Q: What is the target, and where does the binder sit?

A: It is 2-amino-4-hydroxy-6-hydroxymethyldihydropteridine diphosphokinase, a folate biosynthesis enzyme, from Latilactobacillus. An antibody Fv covers a long loop and the neighbouring strand and helices. All structures and binding outcomes here are computed predictions, not measurements.

Q: Here are the starting sequences.

Target: MSLNNQVYISYGSNMGDLKANINQALALLTADPKIQIERQSAFYQTAPVGPVEQADFINGALKISTDYTPDQLLVVLHQIEHACRRERTIHWGPRTLDLDIIFFNELVLQSATLVIPHPEAFKRLFVLVPILEICGADFYQKTAIETQIAILKQDQTQTIKRLEEVNDDRTSKPAN

Binder: VH: EVTLKESGPALVKPTQTLTLTCTFSGFSLSTRYMEIGWIRQPPGKALEWLANINYNDKKNYNPSLKNRLTISKDTSKNQVVLTMTNMDPVDTATYYCARLYASVMIVWGQGTMVTVSS VL: DIQMTQSPSSLSASVGDRVTITCLASEDIRNLVAWYQQKPGKAPKLLIYALSILSSGVPSRFSGSGSGTDYTLTISSLQPEDFATYYCQQTYDDSTTFGGGTKVEIK

Modelled complex:
Amino acid sequence: MSLNNQVYISYGSNMGDLKANINQALALLTADPKIQIERQSAFYQTAPVGPVEQADFINGALKISTDYTPDQLLVVLHQIEHACRRERTIHWGPRTLDLDIIFFNELVLQSATLVIPHPEAFKRLFVLVPILEICGADFYQKTAIETQIAILKQDQTQTIKRLEEVNDDRTSKPAN
Amino acid sequence: EVTLKESGPALVKPTQTLTLTCTFSGFSLSTRYMEIGWIRQPPGKALEWLANINYNDKKNYNPSLKNRLTISKDTSKNQVVLTMTNMDPVDTATYYCARLYASVMIVWGQGTMVTVSS
Amino acid sequence: DIQMTQSPSSLSASVGDRVTITCLASEDIRNLVAWYQQKPGKAPKLLIYALSILSSGVPSRFSGSGSGTDYTLTISSLQPEDFATYYCQQTYDDSTTFGGGTKVEIK
């Protein structure tokens, strides 16, 4: 049965078992009968502004279908985040997983716990680039996202690198 | 429903320290990306951002006022406090707190008028 | 500090008029502009963020546009409830700044 809401989620994990954290989150999302994962972006390696020696920040995006409302989905995402954190008790170590709702249908919402579209998204390549990868040609924000990515890439304070071996068979790219 | 309310003295003498409290409800400052900021508006004049503090205790201050401003939070009480030292009559303004999200002021308090005079 | 120069400082208009308000940034703000409406004695209200995203409940007669340093708020057909002061804001820099405001008055 088709789920009615189309949602874009940004995810990030900043150290440790990055792929394991993301795979655990995907398994929990897939186990929920009110959620269907439609698309997953490649993983992207990103760095903070300035000469920061942090490695292993991994970002990506999900397109999901869901019957949850925005507030209900937020509760589910927080439960998944907490499940990942309980299995990672490293005090000084990386955060296990962050999941953020970026777009929910074409909804514009300002509530106690959510702002949709997410305002931070338009400041960050690590949000917009993965979403552009997985959005359809008919996505209502596609042109705005393309424009903003081009603008943000002129700013050398943000670096982003696509990780080929995670998303699909990128080693099979045509030679030309 | 999100609400923010400013509280503090209506009158301050020159050179005194102003302390303002923003008490809010309907959200928690411990939620990721949540942020409270302070903005002032002198009578008949433009808006001026003062300071903000986020869920990770990251603080930003207006550079022209940085040496006079201190912002802090008590997440358990849903309060953010702004302190401004060495008040002058030019600091007479309505002071607002607001919920910020990526520097966007999503929800504003009603404001509190502070008059600085001898 | 990124300075936001807003013009005009005031204008008079009639119901049904098309109104444009301009905001000039002292440097490129990457389309990260917000617009606010303020009525006398009230707190400002968010209209637009991230250049062109209308805040919840804002009528479609409001629109935002621009790029680089030049940004515009447009009201396509002014209504009686739109007589107010409007402010732009750059949200690009952590030291966020507002324009000087534009007062829209009934003619």

How are residues named?

A: H: and L: mark the binder's heavy and light chains, and target residues have no prefix. Numbering is sequential along each chain. Each mutant is built on and compared with the reference, the best design so far.

Q: Say we change H:Ala102 to Ser and L:Ser55 to Ala. Gain, loss, or no real change in binding?

A: A large predicted loss. In the reference, H:Ala102 rests on Pro119 and Glu120, and L:Ser55 hydrogen-bonds to Gln110. The mutant cannot be placed reliably, so its contacts offer no explanation.

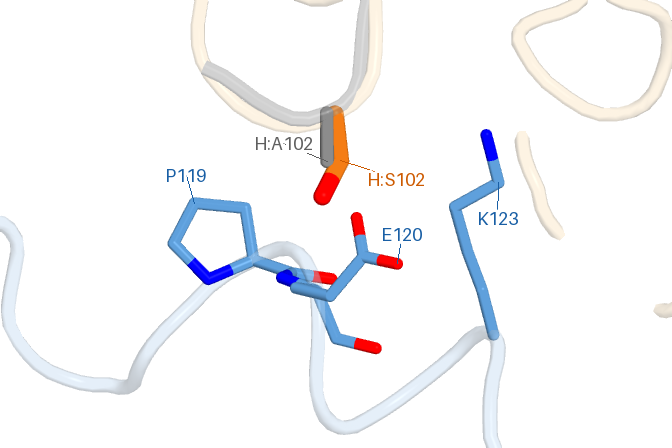
H:Ala102 to Ser, overlaid on the reference pose near Pro119, Glu120 and Lys123, with the old side chain gray, the new orange and the target blue. These views use one predicted model apiece and draw its polar contacts as dashes; the description keeps to bonds found in a majority of the models.

Q: I'm curious whether H:Arg32 to His with L:Asn31 to Gly holds the target more firmly.

A: No, far less firmly in the prediction, with no dependable pose. H:Arg32 forms salt bridges with Glu81, Asp98 and Asp100, whereas L:Asn31 only grazes the target. A shorter, mostly neutral histidine probably serves that acidic patch poorly, though neither substitution is tested alone.

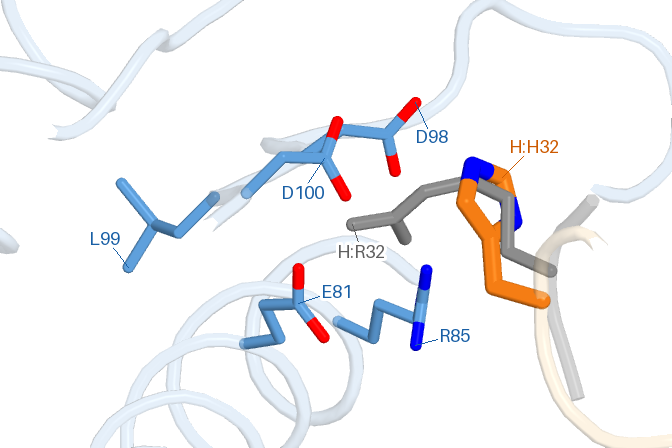
H:Arg32 to His, overlaid near Glu81, Asp98 and Asp100.

Q: Does H:Arg32 to Lys with H:Tyr33 to Val improve binding, or is it a liability?

A: It's a serious predicted liability, leaving the placement uncertain. Lysine keeps the charge but lacks arginine's broad hydrogen-bonding tip, and valine may not reach His118, where the tyrosine rests. Either could matter.

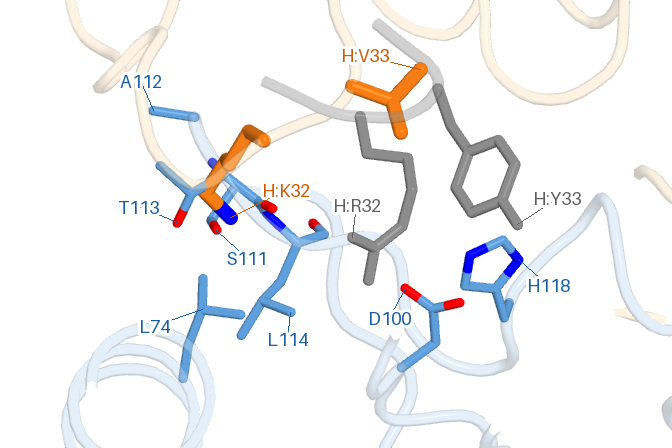
H:Arg32 to Lys and H:Tyr33 to Val, overlaid near Asp100 and His118.

Q: Suppose we make L:Arg30 to Asn, L:Val33 to Ile and L:Ser55 to Ala. Gain, loss, or no change?

A: A large computed loss. L:Arg30 lies against Ile151 and bonds to Gln148 through its backbone, L:Ser55 bonds to Gln110, and L:Val33 has no consistent contact. Without a trustworthy mutant pose, the cause stays open.

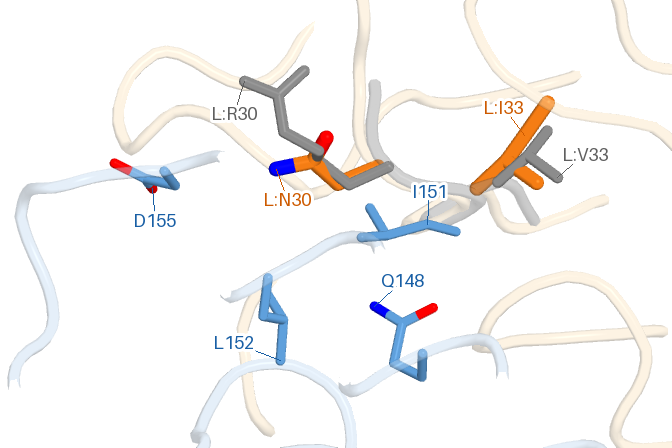
L:Arg30 to Asn and L:Val33 to Ile, with Gln148 and Ile151.

Q: Would H:Arg32 to Asn with H:Tyr101 to Phe give a firmer hold?

A: No, a much weaker one is predicted, with no settled pose. Asparagine cannot form the salt bridges, and phenylalanine keeps the ring but lacks the hydroxyl that probably supplies H:Tyr101's hydrogen bond to His118.

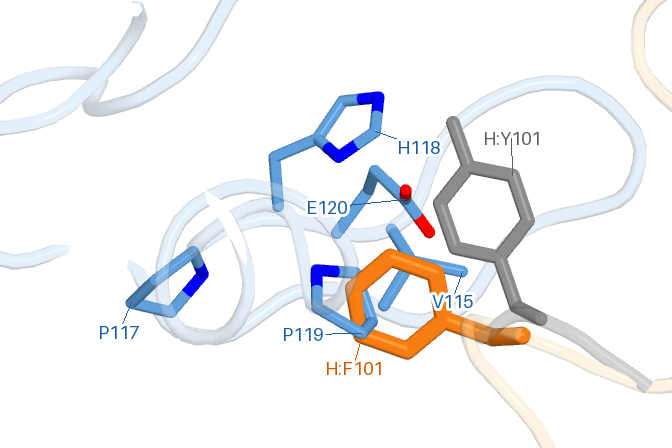
H:Tyr101 to Phe, overlaid near Val115, His118 and Pro119.

Q: Do H:Ala102 to Ser, H:Ser103 to Asp and L:Ser52 to Ala help or hurt?

A: They greatly improve predicted binding, and this mutant becomes the reference. H:Ser102 keeps alanine's packing and adds hydrogen bonds to Glu120's side chain and backbone, while its own backbone bonds to Lys123. H:Asp103 forms a salt bridge with Lys123, which serine only brushed. L:52 has no steady contact either way. The new polar network plausibly explains the gain, but no substitution earns sole credit.

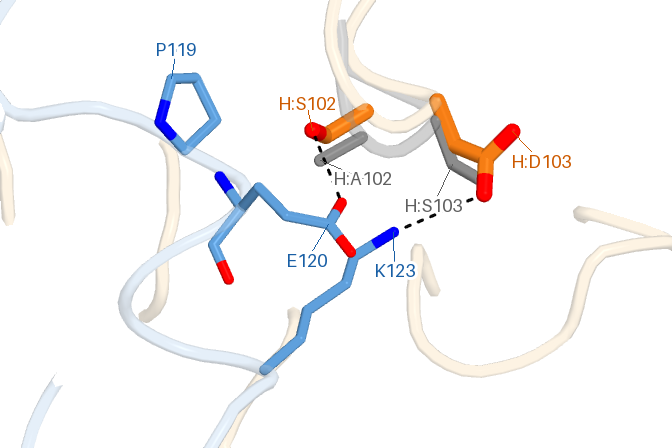
H:Ala102 to Ser and H:Ser103 to Asp, with Pro119, Glu120 and Lys123.

Q: Say we introduce H:Asp103 to Trp, L:Arg30 to Leu and L:Ser55 to Asn. Gain, loss, or neither?

A: A large modelled loss. Tryptophan gives up the Lys123 salt bridge, and L:Ser56 loses its backbone bond to Gln110. L:Leu30 keeps arginine's contacts and adds Leu152, while L:Asn55 bonds to Gln110, which L:Ser55 only skims in this reference. Those additions apparently cannot compensate.

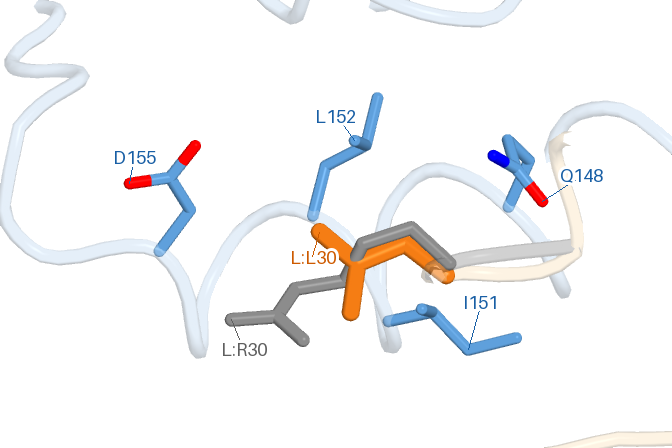
L:Arg30 to Leu, with Gln148, Ile151 and Leu152.

Q: I wonder whether H:Gly26 to Ala with L:Thr91 to Phe binds more firmly.

A: No, far less firmly by prediction. H:Gly26 hardly meets Ala112, while L:Thr91's backbone bonds to Lys123. A bulky ring might crowd that lysine, but there is no reliable pose to show it.

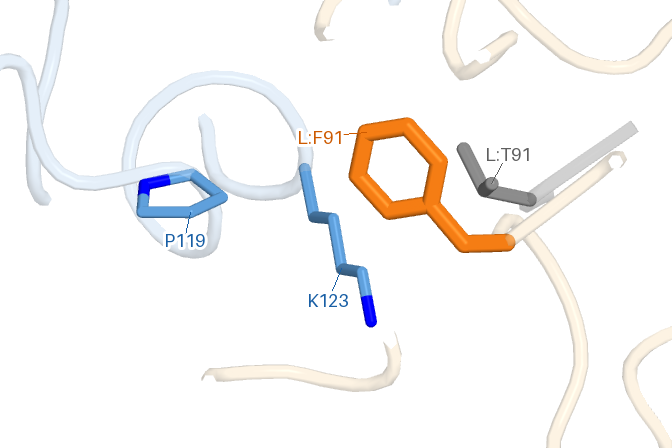
L:Thr91 to Phe, with Pro119 and Lys123.

Q: Is H:Thr31 to Asn with L:Leu32 to Trp an improvement or a liability?

A: A major predicted liability, with the complex unresolved. H:Thr31 has no lasting contact, but L:Leu32 nestles against Phe122 and Lys123, where tryptophan may be too large.

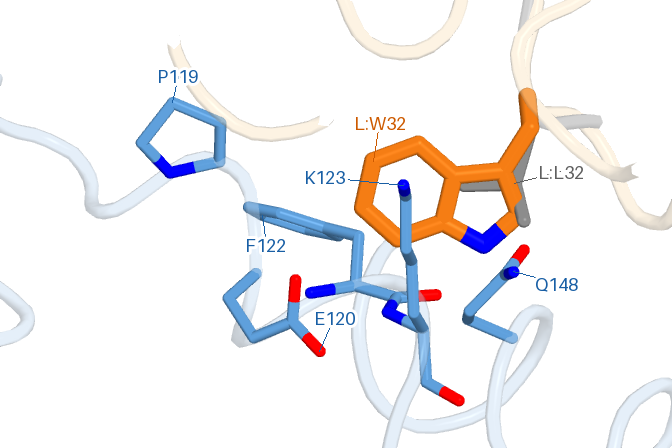
L:Leu32 to Trp, overlaid near Phe122 and Lys123.

Q: Take H:Arg32 to Tyr with L:Asn31 to Asp. Gain, loss, or no change?

A: A large expected loss, without a credible pose. Tyrosine cannot match arginine's charge at the acidic patch, which seems the likelier cause, although the aspartate also puts a new charge near Thr147, Gln148 and Ile151.

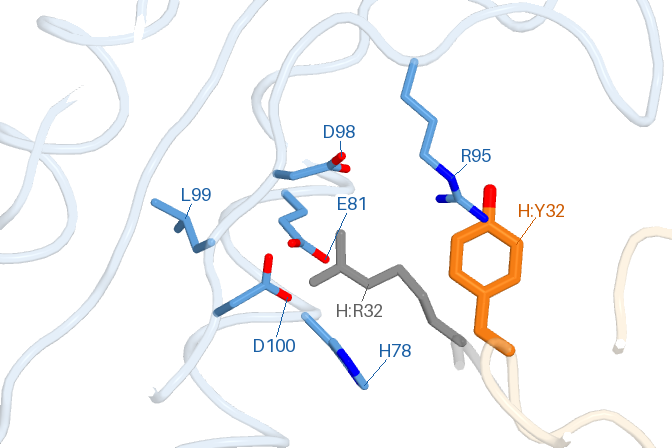
H:Arg32 to Tyr, overlaid near Glu81, Asp98 and Asp100.

Q: Do L:Leu32 to Tyr, L:Leu54 to Ile and L:Ser55 to Thr leave the target more firmly bound?

A: No, the modelled hold is far weaker and the placement uncertain. L:Leu54 and L:Ser55 make only glancing contact, so suspicion falls on another aromatic ring replacing leucine beside Phe122. That remains an inference.

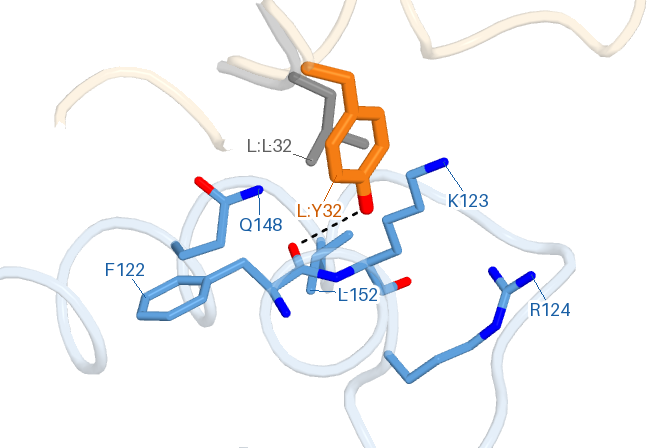
L:Leu32 to Tyr, with Phe122 and Lys123.

Q: Does H:Leu100 to Gly with L:Ser55 to Ala improve binding or harm it?

A: It improves predicted binding, and both substitutions join the reference. Direct contacts don't explain why: before and after, H:100 has no steady contact and L:55 just skims Val108 and Gln110. Elsewhere, H:Tyr33 gains packing against His118 and H:Arg99 against Ala112, while H:Ser102 loses its bond to Glu120's backbone. Glycine may let the loop resettle. The reference now holds both H:Ser102 and L:Ala55, a pair that fared badly at first, so context appears to matter.

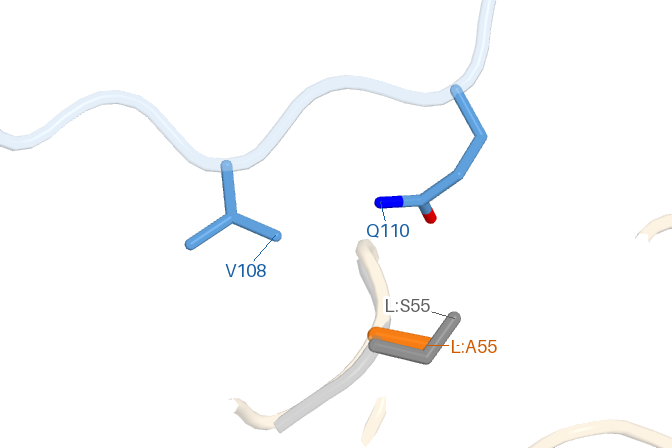
L:Ser55 to Ala, with Val108 and Gln110.

Q: Say we engineer H:Arg99 to Ser, H:Asp103 to Gly and L:Tyr49 to Ile. Gain, loss, or neither?

A: A large predicted loss, with no convincing pose. H:Arg99 bonds to the backbone of Ser111 and Ala112, L:Tyr49 bonds to that of Pro117, and H:Asp103 pairs with Lys123. Removing these side chains together probably strips away too much support.

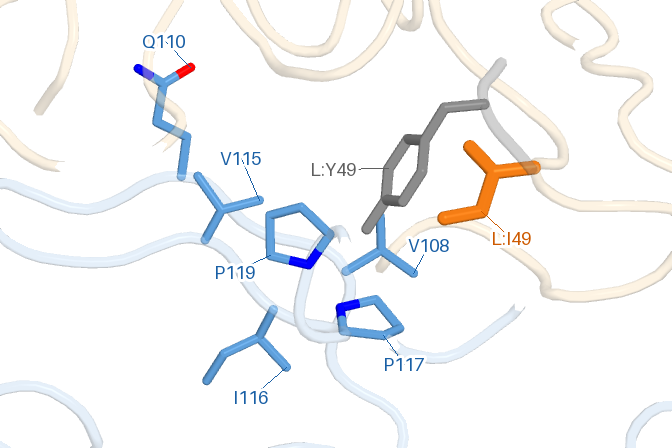
L:Tyr49 to Ile, with Pro117 and Pro119.

Q: I'm curious whether H:Asp103 to Ser, H:Val104 to Tyr and L:Thr91 to Gln tighten the hold.

A: No, it is predicted to be about as firm, so the reference stays. The salt bridge and L:91's backbone bond to Lys123 disappear, as does H:Ile106's packing against Val115. However, H:Tyr104 lies against Pro119 and Lys123, where valine scarcely reached Pro119, and this may offset the losses.

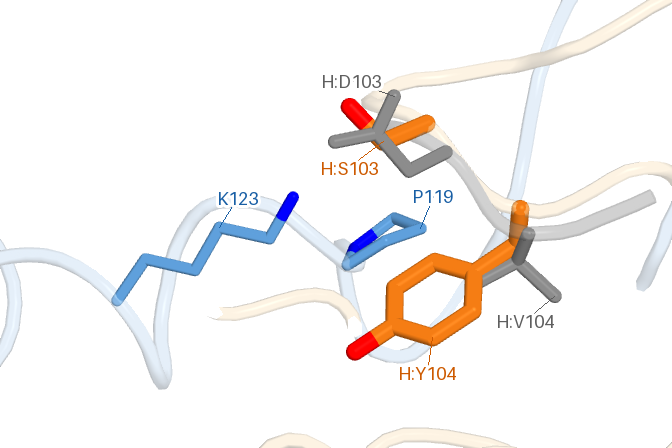
H:Val104 to Tyr and H:Asp103 to Ser, with Pro119 and Lys123.

Q: Is H:Gly100 to Ala with H:Asp103 to Ser a benefit or a liability?

A: It's a predicted liability. H:Ser102 regains its bond to Glu120's backbone, but the Lys123 salt bridge goes, this time without added tyrosine packing. That suggests the bridge is useful, although alanine, which like glycine makes no steady contact, could also alter the loop.

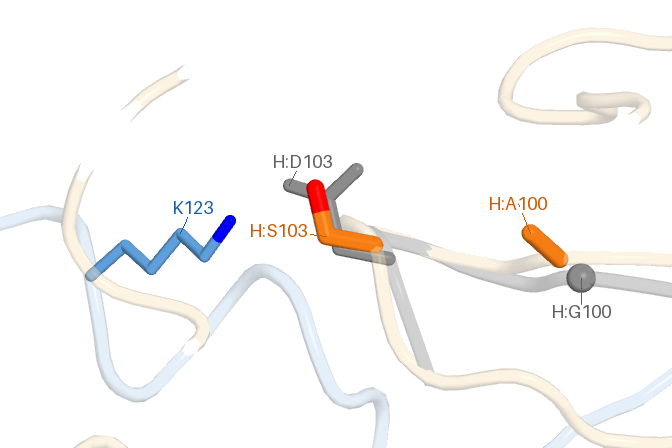
H:Asp103 to Ser and H:Gly100 to Ala, with Lys123.

Q: Suppose we make H:Tyr101 to Thr, L:Arg30 to Ile and L:Asn31 to Phe. Gain, loss, or no change?

A: A large computed loss, with no reliable placement. Threonine probably cannot span Val115, His118 and Pro119 as tyrosine does. The light-chain substitutions near Gln148 and Ile151 may also contribute.

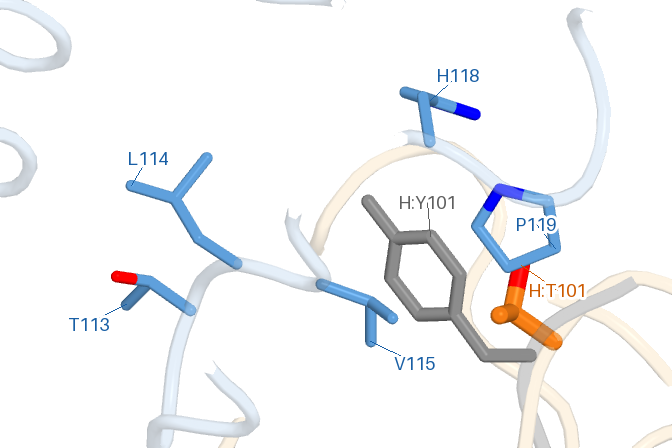
H:Tyr101 to Thr, overlaid near Val115, His118 and Pro119.

Q: Where does that leave the design?

A: The best overall carries H:Leu100 to Gly, H:Ala102 to Ser, H:Ser103 to Asp, L:Ser52 to Ala and L:Ser55 to Ala. It is predicted to bind far better than the start, with a confidently modelled interface.

Final design: VH: EVTLKESGPALVKPTQTLTLTCTFSGFSLSTRYMEIGWIRQPPGKALEWLANINYNDKKNYNPSLKNRLTISKDTSKNQVVLTMTNMDPVDTATYYCARGYSDVMIVWGQGTMVTVSS VL: DIQMTQSPSSLSASVGDRVTITCLASEDIRNLVAWYQQKPGKAPKLLIYALAILASGVPSRFSGSGSGTDYTLTISSLQPEDFATYYCQQTYDDSTTFGGGTKVEIK

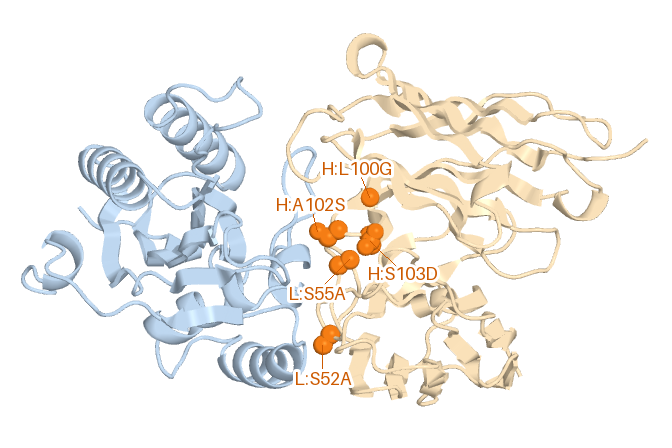
The whole final complex, with the target pale blue, the binder pale orange and side chains that differ from the start as orange spheres.

Q: What does this target want from a binder?

A: The predictions favor complementary charges on either side of a well-covered loop. Arginine at H:32 meets Glu81, Asp98 and Asp100, while serine at H:102 and aspartate at H:103 engage Glu120 and Lys123. Tyrosine packing at H:104 may be an alternative to the Lys123 salt bridge. Along the loop, H:Arg99 and L:Tyr49 hydrogen-bond to the target's backbone, and H:Tyr101 supplies a broad ring. Leucine at L:32 suits Phe122, and glycine at H:100 with alanine at L:55 is favored in this setting.

The predictions disfavor mutants that replace H:Arg32, even with lysine, put aromatic rings at L:32, trim H:Tyr101 or drop the Lys123 salt bridge without compensation. Because every mutant combines substitutions, these single-position preferences remain inferences.